# Side-chain changes in a minibinder for a bacterial HEPN domain protein

The target was a HEPN domain-containing protein from bacteria.

Target sequence: MSEEFNLWLEKARESLDDAVASLRNHRYGLTAWCCQQSLEKLLKAAIIKRKNQRPRKIHDLLPLLRESGLDMPEAKITEIAKISKFYFLVRYPDINRKFFATPQIAKTTLEKTKEIFLWIEKKLTE

Starting binder sequence: MKEVYEFLLTVFGGDVKKAQKGLKALKNNPQALDFILTIRKRVIKLRGKDPDTVQDFIDIAKLIVEQAIKEQEAREKASGISPQ

A model of the two together, with the target as the first chain:
């Protein structure tokens, strides 16, 4: 078990905790961004553990999922594809603010992120 | 609302049924409609210049419209109104 794997896993968990805290503070754009960051870091950890390779320095979750070799169910792939788009919204602050004006998308995103996070963690301990 | 419907056809790849559902949902959701109009302006500005960014905006618009449709259908089930 490499120190690099443990570091990425630790940072992934920290980002998920940040998403939870951001939702409590009504920071809905930040909530969704932290969700995306948590899964990005977790997938990078998965690539190191499963493939013994350095993960690509990219933010798109779908290429990272493919690189990891994880056999994720279609329903979860659909959700991760949605979450992957939230990092692009950082580049467009006016759109990001309007997109996350109400809490519903952030709440749903956090729920789905937790489900995906747990699924990936389970695969990493098998 | 003609311009919105035409944009929804683009968002849903020409799927008339989804575009019509989207239009109905947006008429009842001013925040979502404002968002879609904002995205449409960006897509128009970038059309023919940056296809990857245009696709990102279309994908994001699709998420909002699909959520609005879901909410509209939930309201219709709660009231007993069945869409045709």

All structures and binding outcomes described here were estimated by computation, and none was measured.

## K24→N

The first design replaced K24, in helix 2 of the binder, with asparagine. The lysine had no consistent contact with the target. Predicted affinity was essentially unchanged, so the starting sequence remained the template, the best design so far and the basis for the next change. N24 also made no lasting contact, which probably explains why the lost charge mattered little.

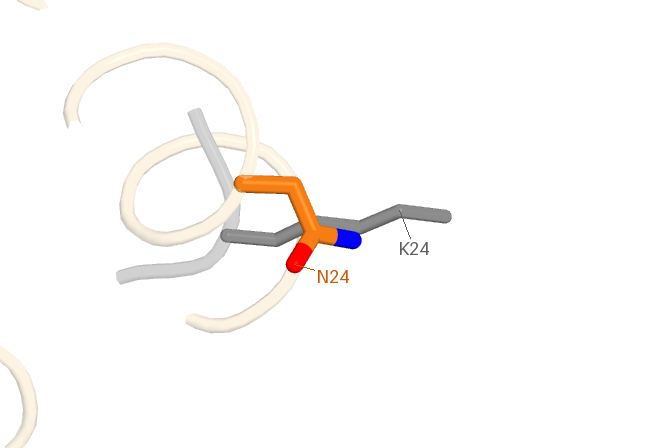
K24→N, with the old side chain in gray and the new one in orange; target residues, blue in close-ups, are too distant to appear here. Dashes in these pictures mark polar contacts in a single prediction; the text goes by what most predictions agree on, which may be fewer bonds.

## L63→Y

Binder residue L63, in helix 4, rested against target K82 and was changed to tyrosine. Computed binding stayed about level, and the template kept leucine. Y63 retained the contact with K82 and also reached target F86, F99 and I105. There was evidently room for a ring, but touching more of the target brought no predicted gain.

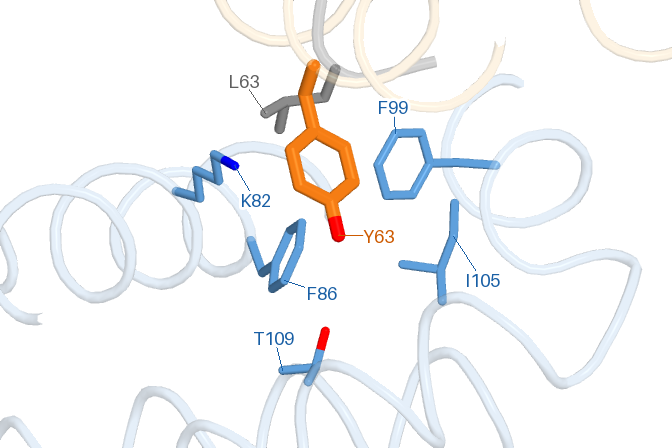
L63→Y with target K82, F86, F99, I105 and T109.

## R42→H

In binder helix 3, R42 lay against target Y92 and I95 and formed a salt bridge with target D94. Changing it to histidine left predicted binding much the same, and the change was not kept. H42 touched the same residues and hydrogen-bonded to D94, although binder I39 lost its contact with I95. A hydrogen bond could apparently stand in for the salt bridge.

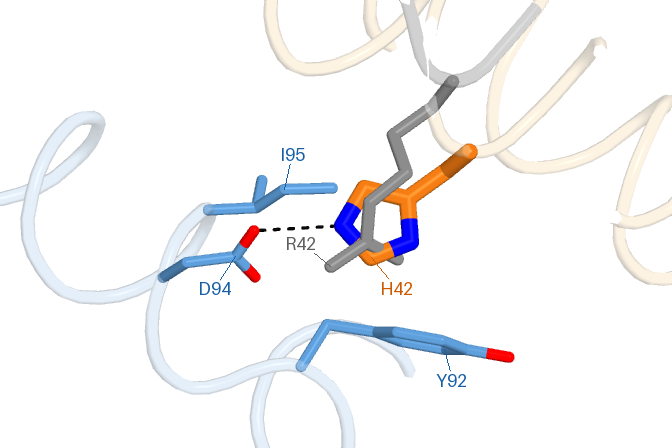
R42→H with target Y92, D94 and I95.

## R42→F

The same arginine, with its contacts to target Y92, D94 and I95, was next changed to phenylalanine. Predicted affinity fell, and arginine stayed. The variant could not be placed reliably on the target, so its contacts were unknown. Unlike arginine and histidine, phenylalanine has no side-chain hydrogen bond donor, which suggests that the carboxylate of D94 needed a polar partner.

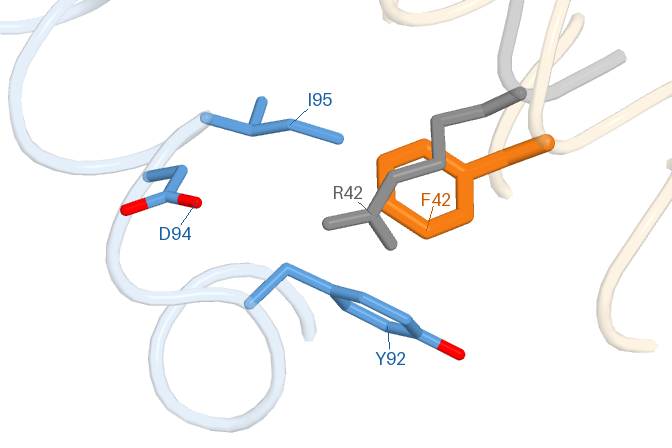
R42→F beside target Y92, D94 and I95.

## L63→G

Glycine at binder position 63 removed the side chain that had leaned on target K82. The calculation disfavored this design, and it was dropped. No dependable model of the complex emerged. Glycine offers almost no packing surface and tends to destabilize helices, and either effect could have contributed.

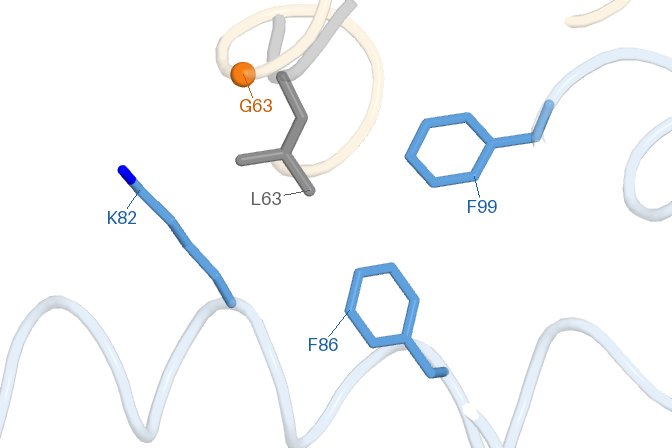
L63→G with target K82, F86 and F99.

## E71→L

E71, farther along binder helix 4, only grazed target Q104. With leucine in its place, computed binding hardly moved, and the template stood. L71 made no persistent contact, so the position probably lay too far toward the edge of the interface for a hydrophobic group to help.

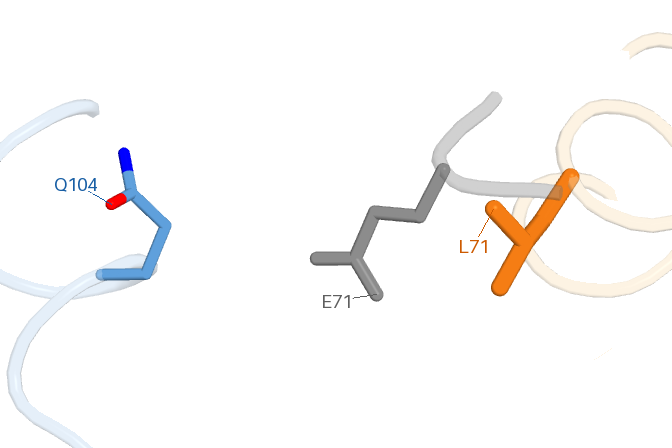
E71→L with target Q104.

## L63→Q

This design exchanged binder L63, the neighbor of target K82, for polar but uncharged glutamine. The calculation neither favored nor disfavored it, and leucine was retained. Q63 lay against K82 and formed a hydrogen bond to its backbone. That bond may have offset the loss of hydrophobic character.

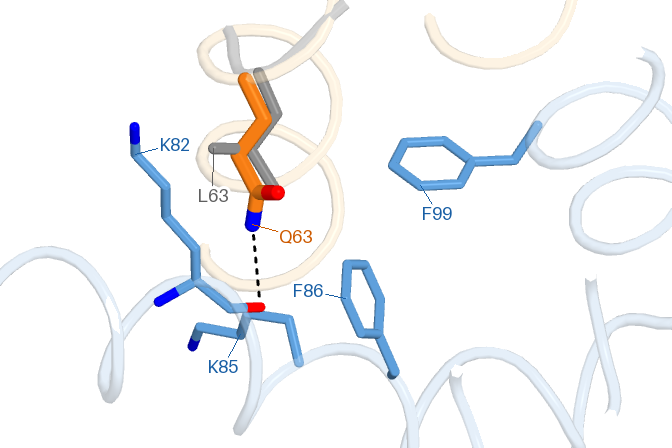
L63→Q with target K82, K85, F86 and F99.

## L63→R

Arginine was then placed at binder position 63, where leucine had touched target K82. The change was predicted to weaken binding and was set aside. The bound arrangement was too uncertain to reveal contacts. Since bulky tyrosine and polar glutamine had been tolerated, the likeliest cause was a positive charge close to target K82 and K85.

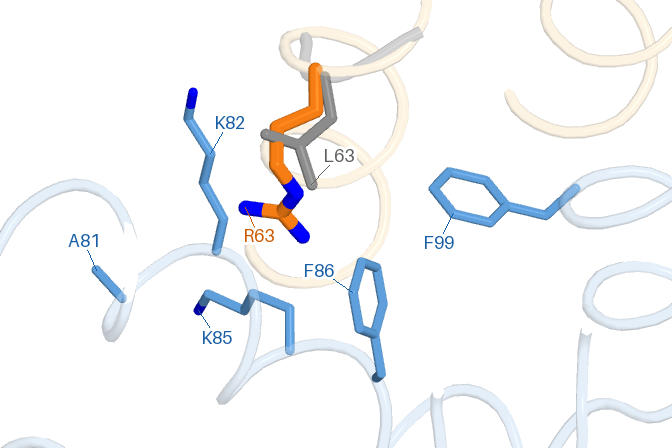
L63→R, overlaid on the template's pose, with target A81, K82, K85, F86 and F99.

## F35→Y

F35, in binder helix 3, sat against target I95, K98 and F99. Changing it to tyrosine added a hydroxyl to the ring. Computed binding went down, and the template was unaltered. No trustworthy placement was obtained, but the hydroxyl may have crowded the site or been buried among nonpolar groups without a hydrogen bond partner.

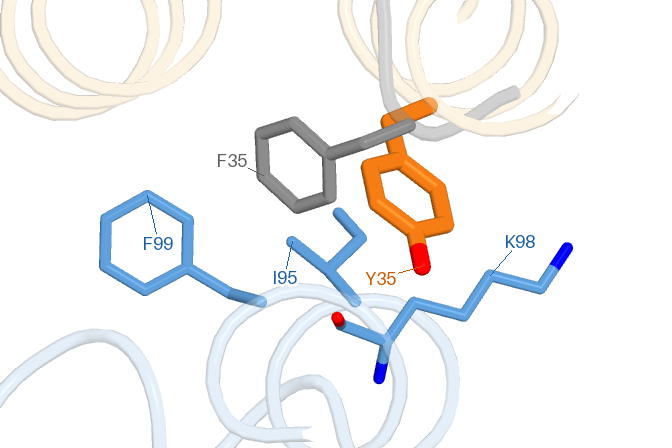
F35→Y with target I95, K98 and F99.

## F57→R

Binder F57, in helix 4, contacted target Y92 and I95 and was replaced by arginine. Predicted binding was weaker, so phenylalanine remained. The model did not settle on a reliable complex. A flexible, charged side chain was plausibly a poor match for the aromatic and aliphatic surface that the ring had covered.

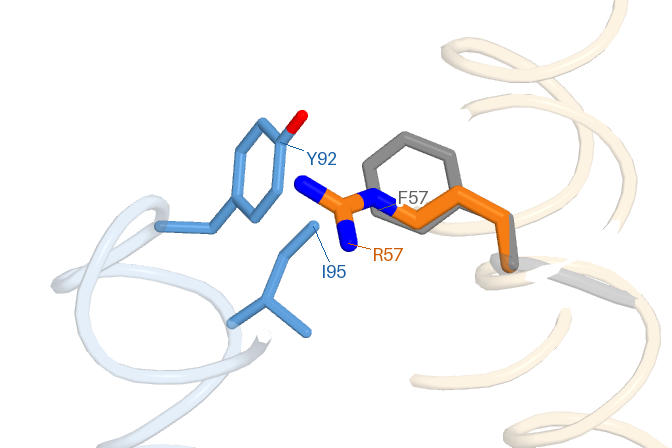
F57→R, overlaid on the template's pose, with target Y92 and I95.

## F57→L

Leucine, smaller but still hydrophobic, next replaced the binder's F57 ring beside target Y92 and I95. Predicted affinity fell, and the change was discarded. The geometry was again uncertain, but the outcome suggested that hydrophobicity alone was insufficient and that the reach or flat face of the ring mattered.

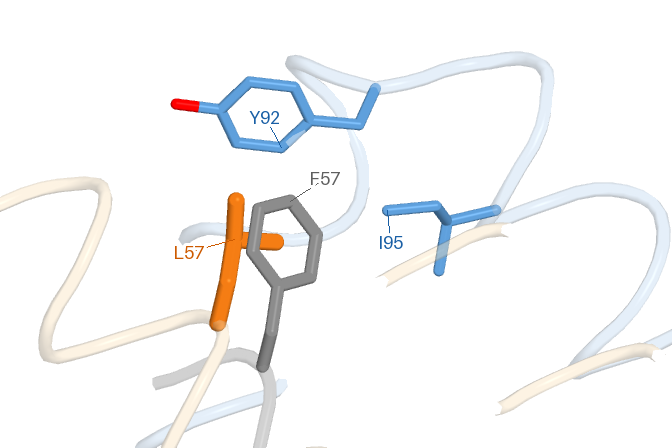
F57→L with target Y92 and I95.

## D56→R

D56, in binder helix 4, formed a salt bridge with target K85 and touched target F88. Changing it to arginine reversed the charge. Predicted affinity held roughly steady, and the template stayed as it was. R56 kept the contact with F88 but lost the salt bridge, implying that this ion pair contributed little overall.

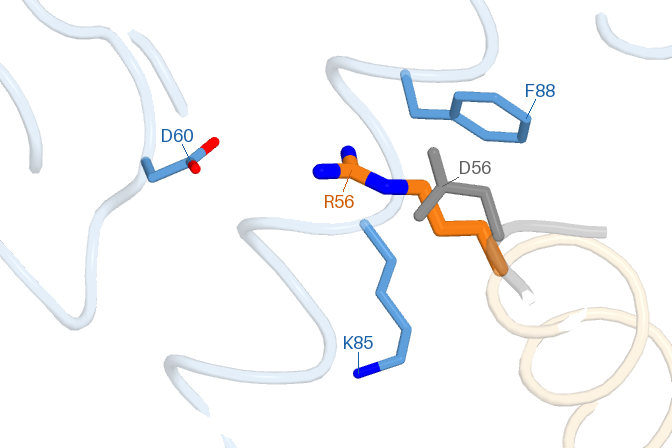
D56→R with target D60, K85 and F88.

## T53→Y

T53, early in binder helix 4, made only glancing contact with target Y92. Its replacement by tyrosine was disfavored by the calculation and was not adopted. The new contacts could not be assigned with confidence. The large ring may simply not have fitted where the compact threonine had.

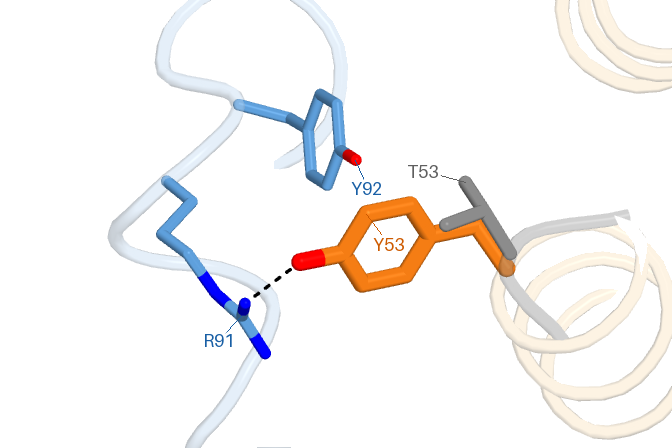
T53→Y with target R91 and Y92.

## F35→L

Binder F35, which lay against target I95, K98 and F99, was now changed to leucine. Predicted affinity rose, and this design became the template. L35 touched the same residues, so the contacts alone did not explain the gain. Taken with the tyrosine result, it suggested that this site suited a nonpolar side chain less bulky than an aromatic ring.

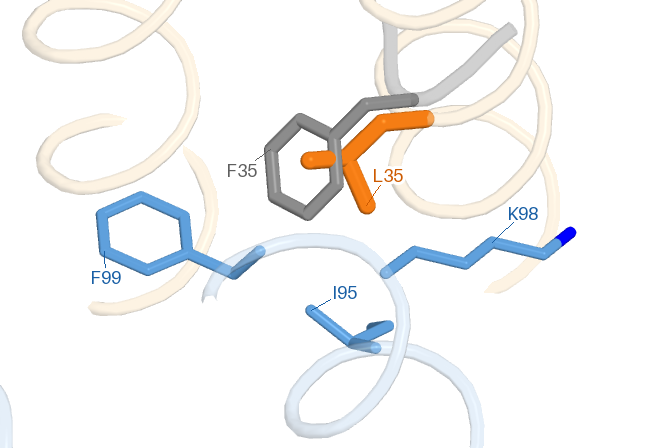
F35→L beside target I95, K98 and F99.

## L63→K

On the template carrying L35, lysine replaced binder L63, which still touched target K82. Computed binding went down, and leucine was kept. K63 had no stable contact with the target. Elsewhere, packing was lost between binder L35 and target K98 and between binder D59 and target K85, while binder D34 and T53 gained packing against target K98 and Y92, respectively. As with arginine, repulsion from the nearby target lysines was a reasonable explanation.

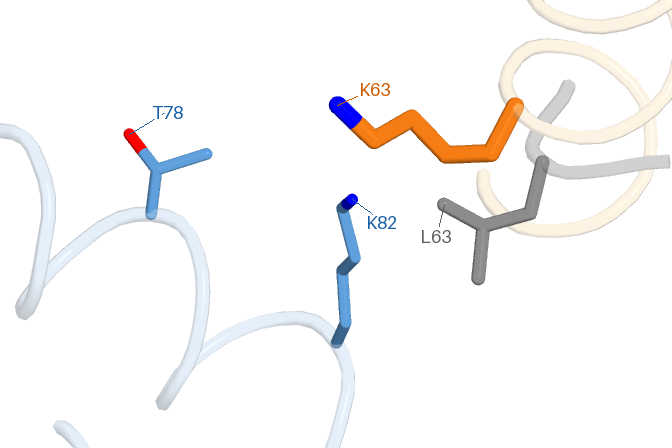
L63→K with target T78 and K82.

## D56→N

Binder D56, paired with target K85 and resting on target F88, was changed to asparagine, its neutral counterpart. The change was predicted to strengthen binding and joined L35 in the template. N56 hydrogen-bonded to K85 and stayed against F88. An amide costs less to remove from water than a carboxylate, so it may have preserved a polar link at a lower price. Arginine, which was charged and made no such link, would not have shared that advantage.

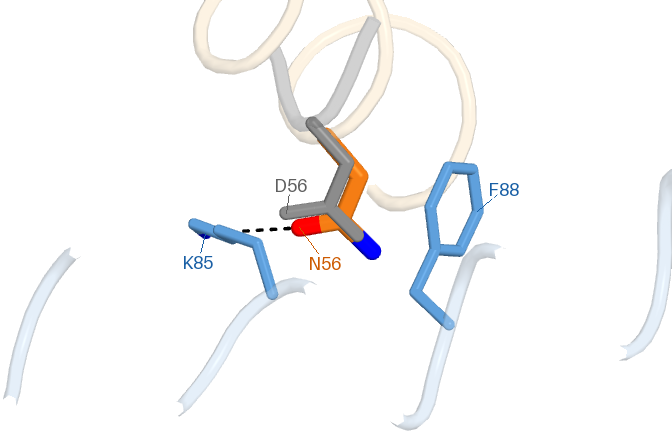
D56→N with target K85 and F88.

## F57→V

In the updated template, binder F57 touched target F88 as well as Y92 and I95. With valine there, predicted binding was weaker, and the template kept its ring. V57 reached only Y92. New contacts from binder T38 to target D94 and from binder T53 to target Y92 did not compensate. Like the arginine and leucine designs, this one pointed to a need for a broad aromatic side chain.

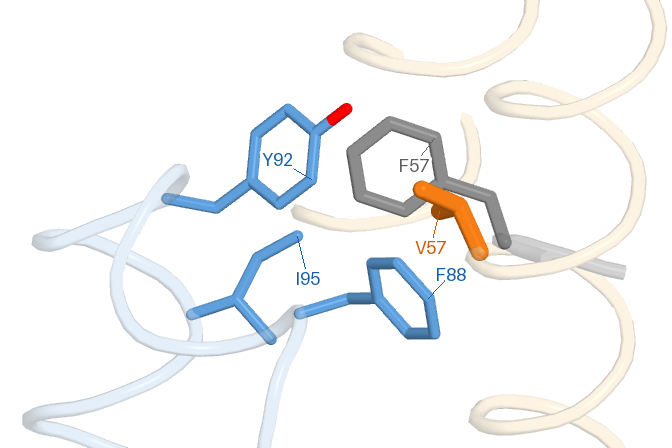
F57→V with target F88, Y92 and I95.

## I64→A

I64, in binder helix 4, rested on target F99 and was shortened to alanine. Predicted affinity rose sharply, and the change was carried into the template. A64 still touched F99. Binder L63 now reached F99 too, and binder Q67 met target I105, although binder L35 lost contact with target I95. The branched isoleucine may have held the helix away from the target, whereas alanine let its neighbors settle closer. Alanine's strong preference for helices may also have helped.

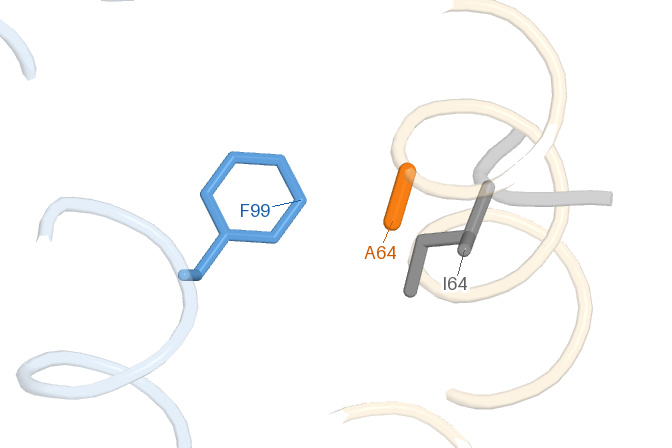
I64→A with target F99.

## L63→V

Binder L63, now in contact with target K82 and F99, was changed to valine. Computed binding was about the same, and the template retained leucine. V63 kept the contact with F99 but no longer reached K82. This fitted the earlier pattern, in which the position appeared to accept uncharged side chains of various sizes, though not glycine.

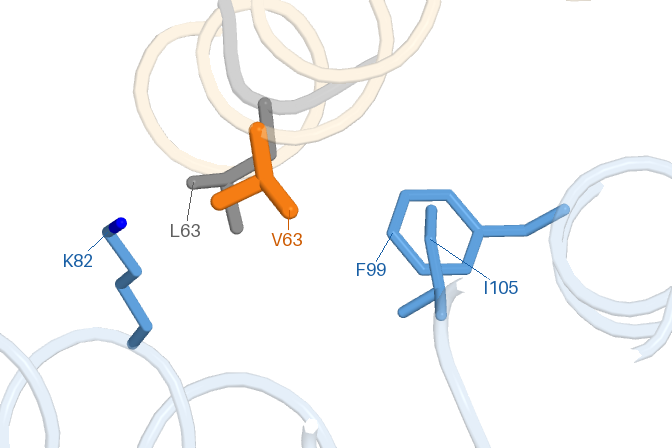
L63→V with target K82, F99 and I105.

## F35→L, D56→N and I64→A together

The best design carried F35→L, D56→N and I64→A, and its predicted binding was far stronger than that of the starting binder. Its interface was modelled with confidence, with binder helices 3 and 4 lying against a largely helical surface of the target.

Final binder sequence: MKEVYEFLLTVFGGDVKKAQKGLKALKNNPQALDLILTIRKRVIKLRGKDPDTVQNFIDIAKLAVEQAIKEQEAREKASGISPQ

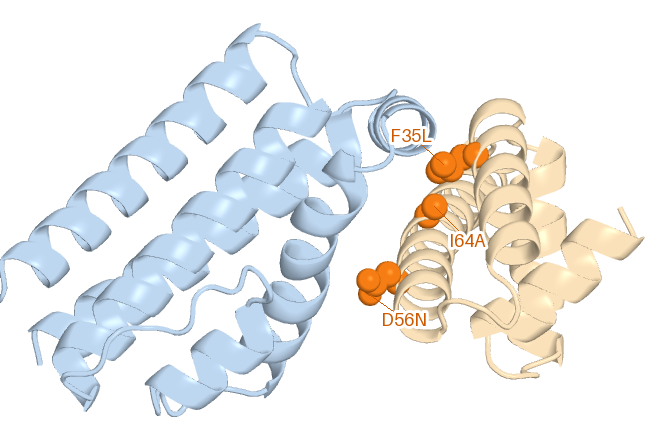
The final complex, with the target in pale blue, the binder in pale orange and the side chains that differ from the start as orange spheres.

## What the target wants from a binder

The predictions favored a hydrophobic center with side chains of well-matched size. Binder position 57 did best with phenylalanine, spanning target F88, Y92 and I95. Around target F99, less bulk was preferred, with leucine at binder position 35 and especially alanine at 64. Binder I39 covered target I95, and binder I60 lay against target K85, L89 and F99, although neither isoleucine was varied.

Around this center, the calculation favored polar partners for the target's charges: arginine or histidine at binder position 42 for target D94, and asparagine at 56 for target K85. In the final model, binder D34 and T38 also engaged target K98, and binder D59 formed a salt bridge with K85, but their contributions were not tested separately. Binder position 63 accepted leucine, tyrosine, glutamine or valine, and the changes at 24 and 71 made little difference.

The predictions argued against a positive charge or glycine at binder position 63, loss of the ring at 57, a purely nonpolar ring at 42, and tyrosine at 35 or 53.